Substitutions in a nanobody directed at a DUF6306 domain-containing protein

The target was a DUF6306 domain-containing protein from a Desulfobacteraceae bacterium.

Target sequence: MSKIDTNTFLDFYNMLLEAERAGVTVLSEMNKQVGDQRLKPILEKFLRDEGVNCRILVSLIHDLNAEPSDKTGAFVDKIRALDNLDEKIQLLIRGQEWVARKIREFQSHLPAGSAFLFMDAIKVQHEENVDTLKKYFNR

Starting nanobody, numbered sequentially along the chain: QVQLQESGGGLVQPGGSLRLSCAASGSISSYYFMGWYRQPPGKQREWVATISRGSKGLYADSVKGRFAISRDNAKNTVYLQMNDLKPEDTAVYYCNASEYGDDSWGQGTQVTVSS

Folding the sequences together gives this model.
Amino acid sequence: MSKIDTNTFLDFYNMLLEAERAGVTVLSEMNKQVGDQRLKPILEKFLRDEGVNCRILVSLIHDLNAEPSDKTGAFVDKIRALDNLDEKIQLLIRGQEWVARKIREFQSHLPAGSAFLFMDAIKVQHEENVDTLKKYFNR
Amino acid sequence: QVQLQESGGGLVQPGGSLRLSCAASGSISSYYFMGWYRQPPGKQREWVATISRGSKGLYADSVKGRFAISRDNAKNTVYLQMNDLKPEDTAVYYCNASEYGDDSWGQGTQVTVSS
Repeated sequence: MSKIDTNTFLDFYNMLLEAERAGVTVLSEMNKQVGDQRLKPILEKFLRDEGVNCRILVSLIHDLNAEPSDKTGAFVDKIRALDNLDEKIQLLIRGQEWVARKIREFQSHLPAGSAFLFMDAIKVQHEENVDTLKKYFNR
Repeated sequence: QVQLQESGGGLVQPGGSLRLSCAASGSISSYYFMGWYRQPPGKQREWVATISRGSKGLYADSVKGRFAISRDNAKNTVYLQMNDLKPEDTAVYYCNASEYGDDSWGQGTQVTVSS
């Protein structure tokens, strides 16, 4: 088992949970604004996935006998401050990259078993989301 | 948001030690993780170490056992103690405060390990 303590796992899971909650809020609001037939199903899929990710993270926190954060994080306000959809998508790409990076940095410290597999799946999901969004902007 | 300023870099011989400091313009206690990254000459920035709010350090494989990260929330300062330095540790070292979608970075401090 990793030597990393329970509080460090809780910090890691809560940091990700707040990020994924921000993603859910942002994607829900963007879906109301988007008329583009190519973009809308992409954002709908991301919204569903990030909702599932929130439930996974809450479950991992409960497994540590802790209560999850009730915060959403400041990313929502940063997206809302942008009027231009393309700028919102670029910031969303950076958010997806950030999640993948944080999981990658933690990867060797994750305990073997289901937590590792869930984090690996979320990491890959975010890497694929970056590729999908970048291809959407392919000129 | 938070402004970060690194100090303590310099020239040191192989096997030597340095202690880097990162002073923050505001409270660091609210960040889940603070960290150190480095950019070796001609290479991409790479992760070095991360510290939780509980002061537990996480390290890249290349520095485990040689580097120790610590934080002092009362002083809004993060430290990187670097021991048994090697030429491959030569890089600009950057302090980082992580927030979803928007990292805060310092301007960097040069560490050079050479005979």

No experiment supports the structures or binding outcomes below; all are predictions.

The first mutant combined Y32→F in CDR1 with L58→V in CDR2. Y32 had lain against target D11, N14 and M15 and hydrogen-bonded to E18, while L58 touched target I4, F106 and H109. With both substitutions, the target was predicted to be held about as tightly. F32 retained only M15 and E18, without the hydrogen bond, whereas V58 kept the leucine's partners. New CDR2 contacts may have offset the loss, and the starting design remained the parent.

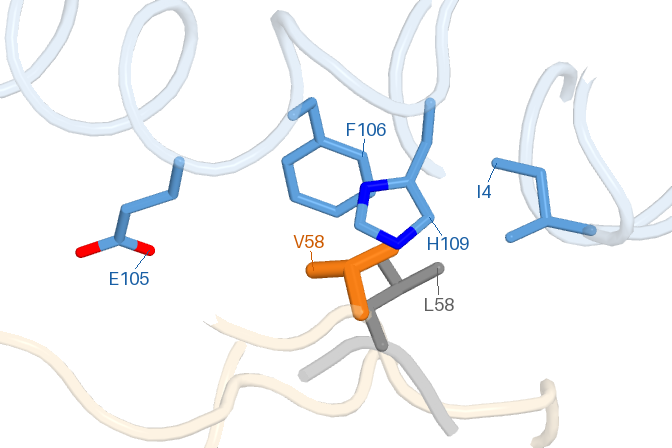
L58→V near target I4, F106 and H109, with the old side chain gray, the new one orange and target residues blue. Here and below, any dashes link polar atoms that lie close in one sampled model; the text follows the consensus of the predictions, so the two can differ.

In CDR3, S98→E and Y100→K replaced a serine hydrogen-bonded to target K102 and a tyrosine lying among target A19, A22, F75, G95, W98 and V99. In the calculations, the pair appeared to boost binding, and this mutant became the parent. E98 formed a salt bridge with target K102, though close to the like-charged E105. K100 kept much of the tyrosine's packing and hydrogen-bonded to the target A19 backbone. Either residue could have accounted for the gain.

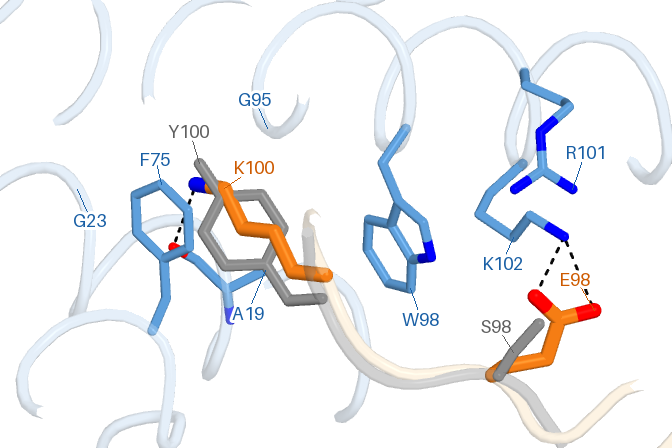
S98→E and Y100→K near target A19, F75, W98 and K102.

G54→S in CDR2, where glycine had only grazed target D11, was next combined with K100→V. Following these substitutions, the complex showed greatly impaired predicted binding. S54 hydrogen-bonded to target D11, but V100 lost the hydrogen bond to A19, and binder framework residues Y37 and W47 stopped packing on target E105. These losses may have outweighed the new bond.

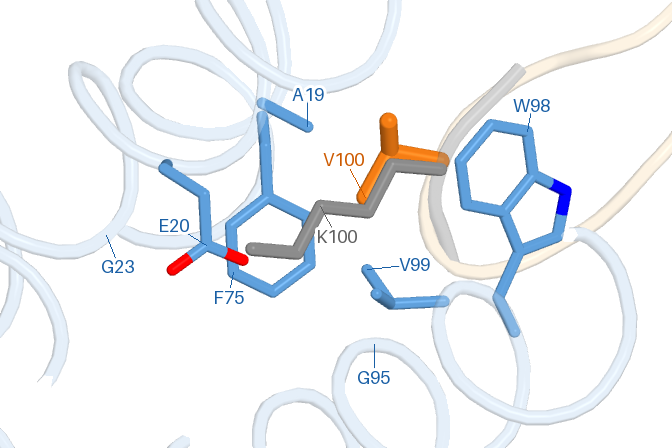
K100→V near target A19, F75 and W98.

F33→H altered a CDR1 ring resting on target T8, D11, F12 and M15, and D103→Q removed a CDR3 acid bonded to target W98 and R101. The binder bearing both fell far below the parent in predicted binding. H33 kept only M15 and turned to target K102, while Q103 scarcely reached R101. Losing hydrophobic packing and a salt bridge together probably explained the decline.

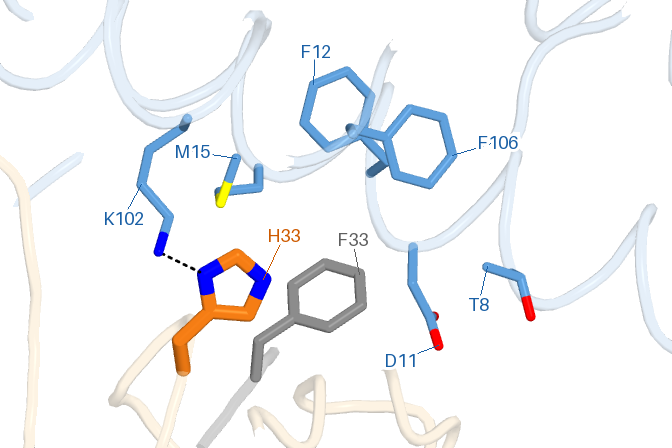
F33→H near target F12, M15 and K102.

G54→S and K100→V were then revisited alongside Y32→R, which replaced the tyrosine hydrogen-bonded to target E18. With all three, the target was expected to be held more tightly, and the mutant became the parent. R32 formed salt bridges with target D11 and E18, S54 bonded to D5 and T8, and V100 settled against M15, E18, A19 and G73. Only the arginine distinguished this from the earlier, much weaker mutant, suggesting that a cation between the target's acids was decisive in this background.

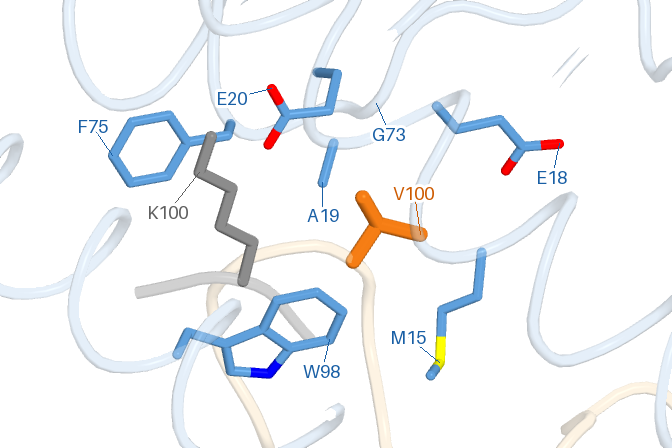
K100→V near target M15, E18, A19 and G73.

E98→S undid the salt bridge to target K102, and E99→V replaced a CDR3 acid that had lost its pairing with target K78 and now only brushed W98. By computation, the pair appeared to improve binding, and both were carried forward. S98 hydrogen-bonded to target K102, and the V99 backbone to target W98. Relief of repulsion from target E105 and removal of an unpaired charge were both plausible causes.

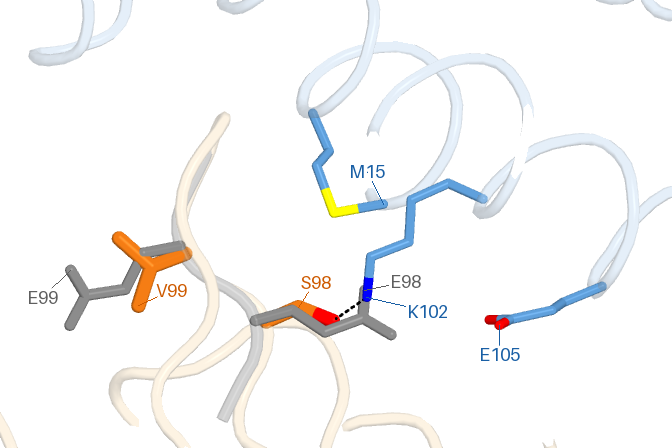
E98→S and E99→V near target M15, K102 and E105.

The next mutant carried T50→P and K56→V in CDR2 and D102→S in CDR3. T50 had been marginal to target E105, K56 had contacted target S2 and I4, and D102 had paired with target K78. After these substitutions, modelled binding was severely impaired. V56 lost S2, and S102 offered K78 only a hydrogen bond. Proline changed no contact of its own but may have strained the strand.

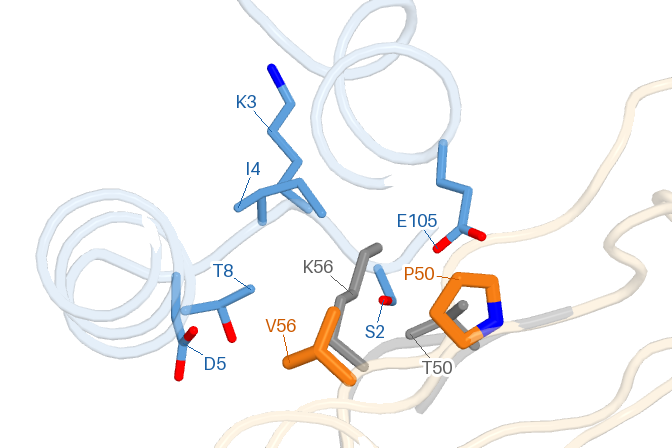
T50→P and K56→V near target S2, I4 and E105.

L58→I, at the contact with target I4, F106 and H109, was paired with G101→S, where CDR3 skimmed target F75 and W98. This binder was predicted to perform like the parent, which was retained. I58 lost target I4 and S101 packed against F75, apparently minor or offsetting changes.

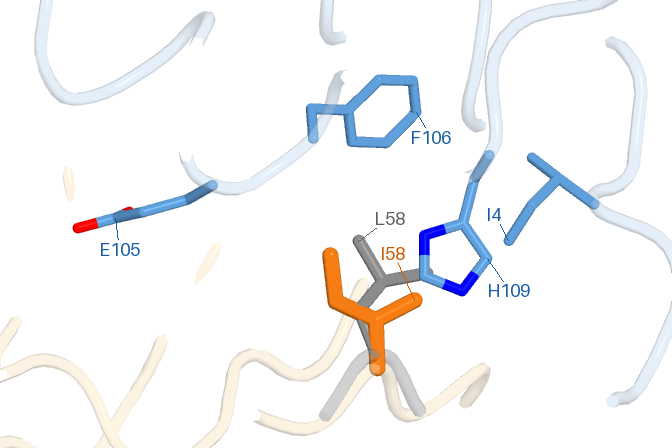
L58→I near target I4, F106 and H109.

R32→F removed the arginine bridging target D11 and E18, and S52→T altered a CDR2 serine hydrogen-bonded to target T8. With these in place, the target was predicted to be held far more weakly. The pose shifted: F32 lay on target M15, E18 and W98, T52 bonded to D11, and binder F33 left T8, D11 and F106. Lost charge pairing and crowding by the threonine could each have contributed.

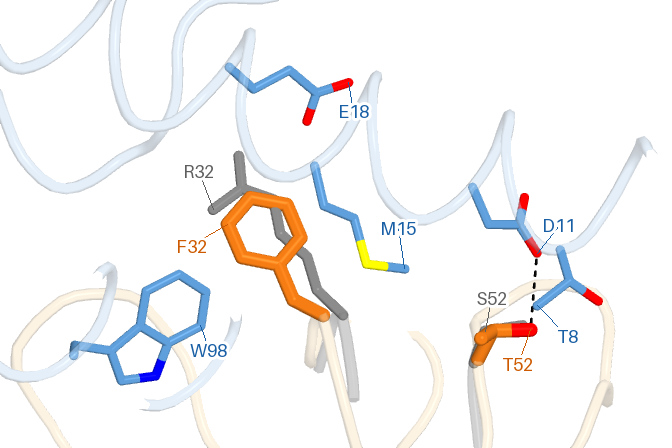
R32→F and S52→T near target T8, D11 and E18, with the old binder laid onto the new pose.

V100→W and D102→W replaced the valine beside target M15 and A19 and the acid paired with target K78. In the model, they appeared to compromise binding. W100 reached target A22 and F75 but left M15, and W102 lay on K78 and L91. The added surface probably failed to repay the lost salt bridge and the lost backbone bond from binder V99 to target W98.

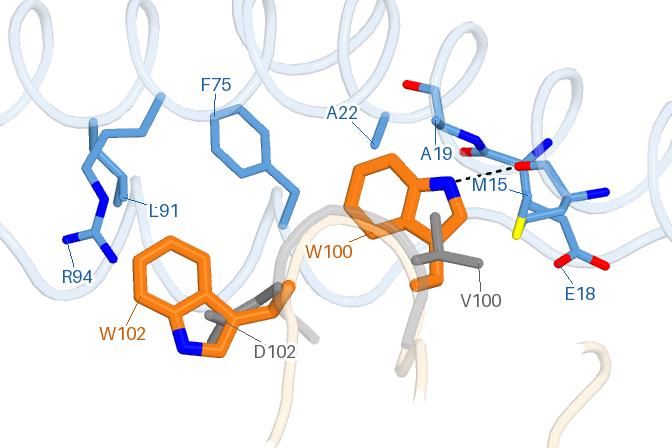
V100→W and D102→W near target A19, A22, F75 and L91.

L58→I was tried again with G101→Y, replacing the glycine at the edge of target F75 and W98. Predicted binding was essentially unchanged, and the parent stood. I58 again lost target I4. Y101 nestled among target A19, F75, G95, W98 and V99, but binder V100 and D102 gave up packing, so the ring seemingly traded one set of contacts for another.

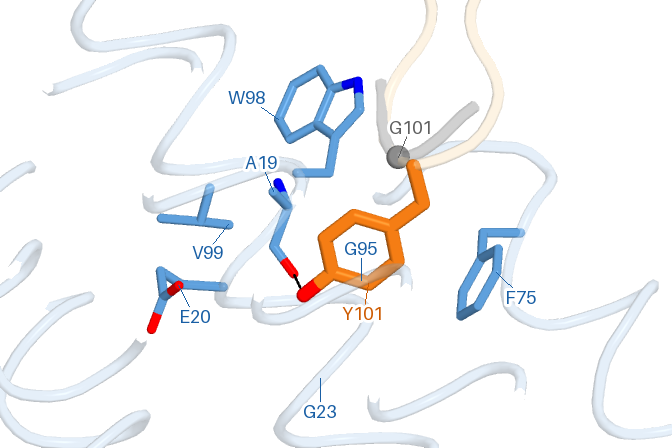
G101→Y near target A19, F75, G95 and W98.

S54→L removed the hydroxyl bonded to target D5 and T8, while V100→A shortened the residue touching target M15, E18, A19 and G73. The binder bearing them underperformed the parent in the predictions. L54 touched only target N7, and A100 kept just E18 and A19. Lost hydrogen bonding and reduced packing were both likely costs.

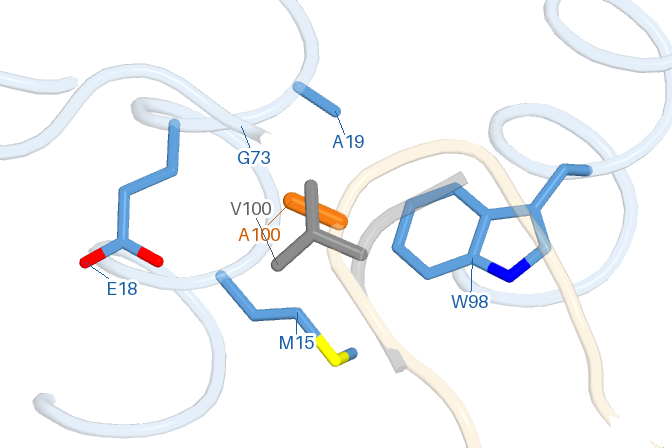
V100→A near target M15, E18 and A19.

S52→R and L58→Y enlarged the residues facing target T8 and the I4, F106 and H109 patch, respectively. Their adoption was expected to loosen the hold on the target greatly. R52 formed a salt bridge with target D11 while binder R32 lost its own, suggesting competition for the same acid. Y58 no longer touched target I4.

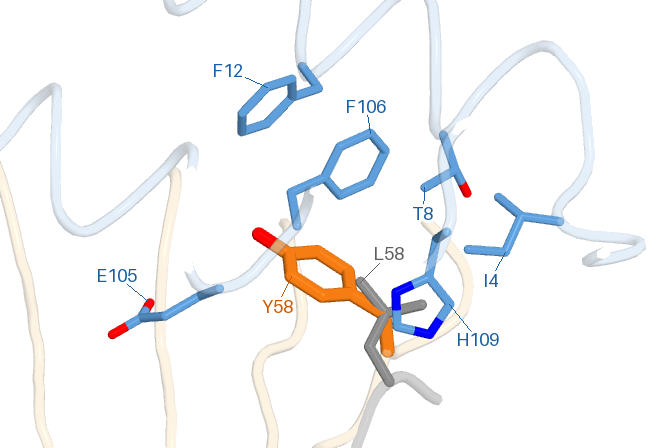
L58→Y near target I4, F106 and H109.

F33→Y, D102→W and D103→W changed the ring packed around target F12 and M15 and the acids paired with target K78, R101 and K102. Computationally, they appeared to compromise binding severely. No reliable pose emerged, so contacts could not explain the result, although exchanging both acids for bulky rings was a plausible cause.

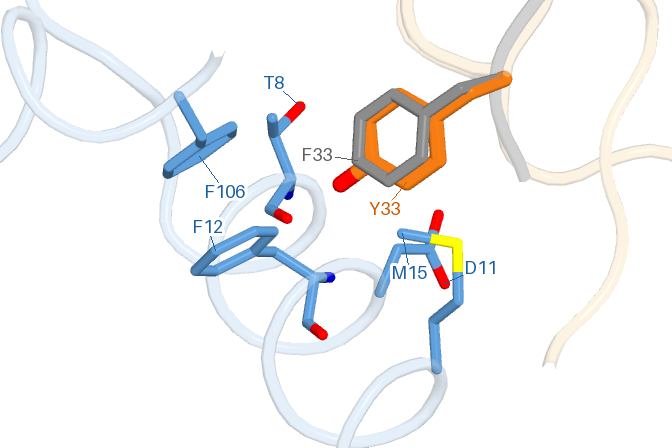
F33→Y near target F12, M15 and F106, with the mutant laid onto the earlier design's pose.

Y59→W altered a CDR2 residue at the fringe of target H109, and V99→I one that bonded to target W98 through its backbone. Afterwards, modelled binding was about the same, and neither was kept. Both contacts persisted, presumably because neither depended much on the side chain.

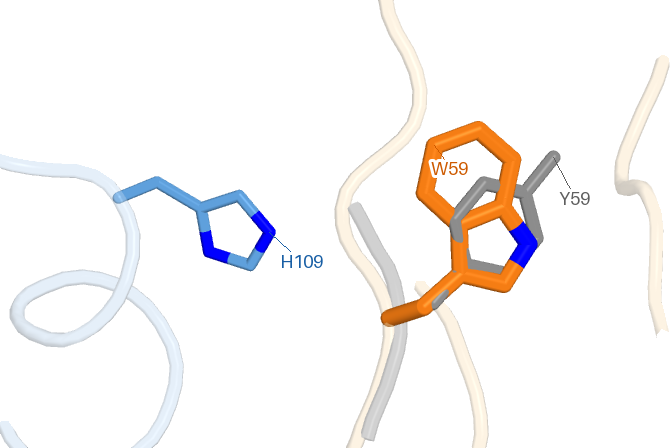
Y59→W near target H109.

R32→L, S54→G and V100→Y replaced the residues engaging target D11 and E18, D5 and T8, and M15 and A19, respectively. This binder was predicted to perform far worse than the parent. L32 touched target D11 and M15 without salt bridges, G54 made no lasting contact, and Y100 lay on A19, G73 and A74. The combined loss of polar interactions was the likeliest reason.

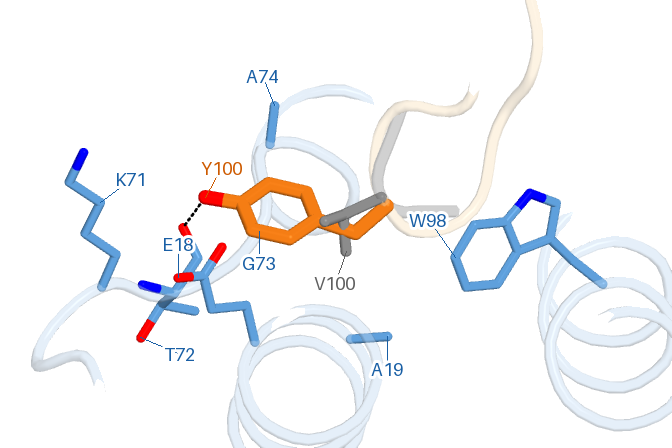
V100→Y near target A19, G73 and A74.

S52→F and R53→K changed adjacent CDR2 residues, one hydrogen-bonded to target T8 and the other salt-bridged to D11. With both, a much weaker hold was predicted. F52 packed on target T8, F12 and F106, apparently displacing binder F33 from T8 and D11, while the shorter K53 hardly reached D11.

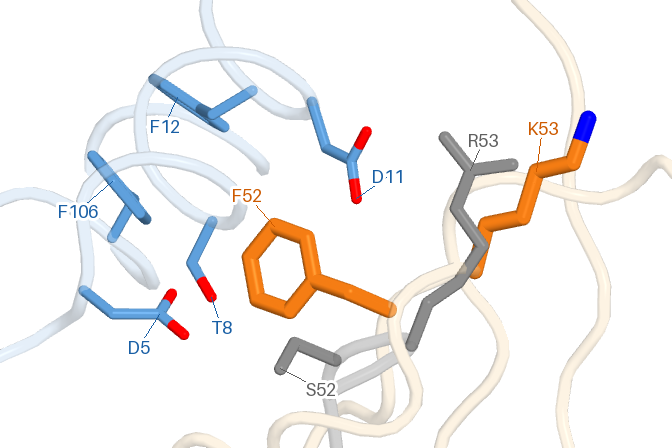
S52→F and R53→K near target T8, D11, F12 and F106.

F33→T, S52→K and L58→F replaced the ring on target F12 and M15, the serine on T8 and the leucine beside I4 and F106. In the calculations, they appeared to weaken binding greatly. The pose shifted, with T33 turning to target K102 and F58 exchanging I4 for T8. K52 paired with target D11 as binder R32 lost it, again suggesting competition, here compounded by the missing ring.

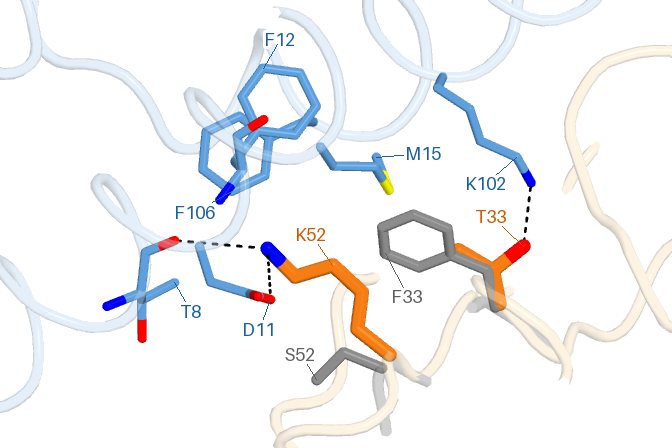
F33→T and S52→K near target T8, D11 and K102, with the old binder laid onto the new pose.

The best design was therefore the sixth mutant, which differed from the start by Y32→R, G54→S, E99→V and Y100→V. It was predicted to bind far better than the start, with a confidently modelled interface.

Final sequence: QVQLQESGGGLVQPGGSLRLSCAASGSISSYRFMGWYRQPPGKQREWVATISRSSKGLYADSVKGRFAISRDNAKNTVYLQMNDLKPEDTAVYYCNASVVGDDSWGQGTQVTVSS

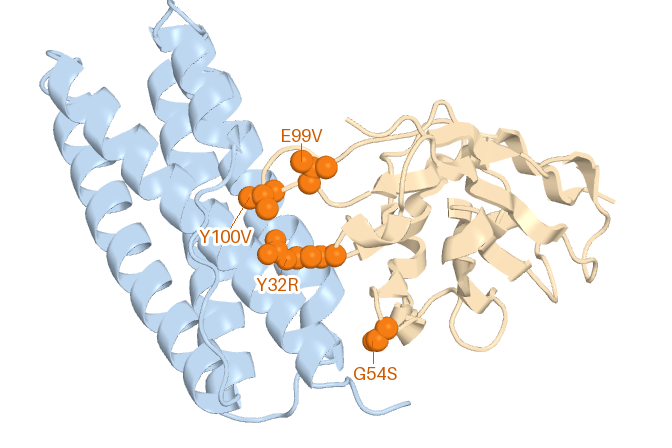
The final complex, with the target pale blue, the binder pale orange and side chains differing from the start as orange spheres.

Overall, the predictions favored charge complementarity around a hydrophobic center. On the binder, this meant R32 and R53 facing target D11 and E18, D102 and D103 facing target K78, R101 and K102, and F33 on target F12, M15 and F106. Small hydroxyl residues suited binder positions 52, 54 and 98, with K56 reaching the target's N-terminus and framework Y37 and W47 meeting target E105. Aliphatic residues suited positions 58 and 99, as did valine at 100 when R32 was present, while 59 and 101 were tolerant. Although the substitutions were tested only in combination, the predictions argued against enlarging S52, replacing F33, or removing the charges at 32, 102 and 103.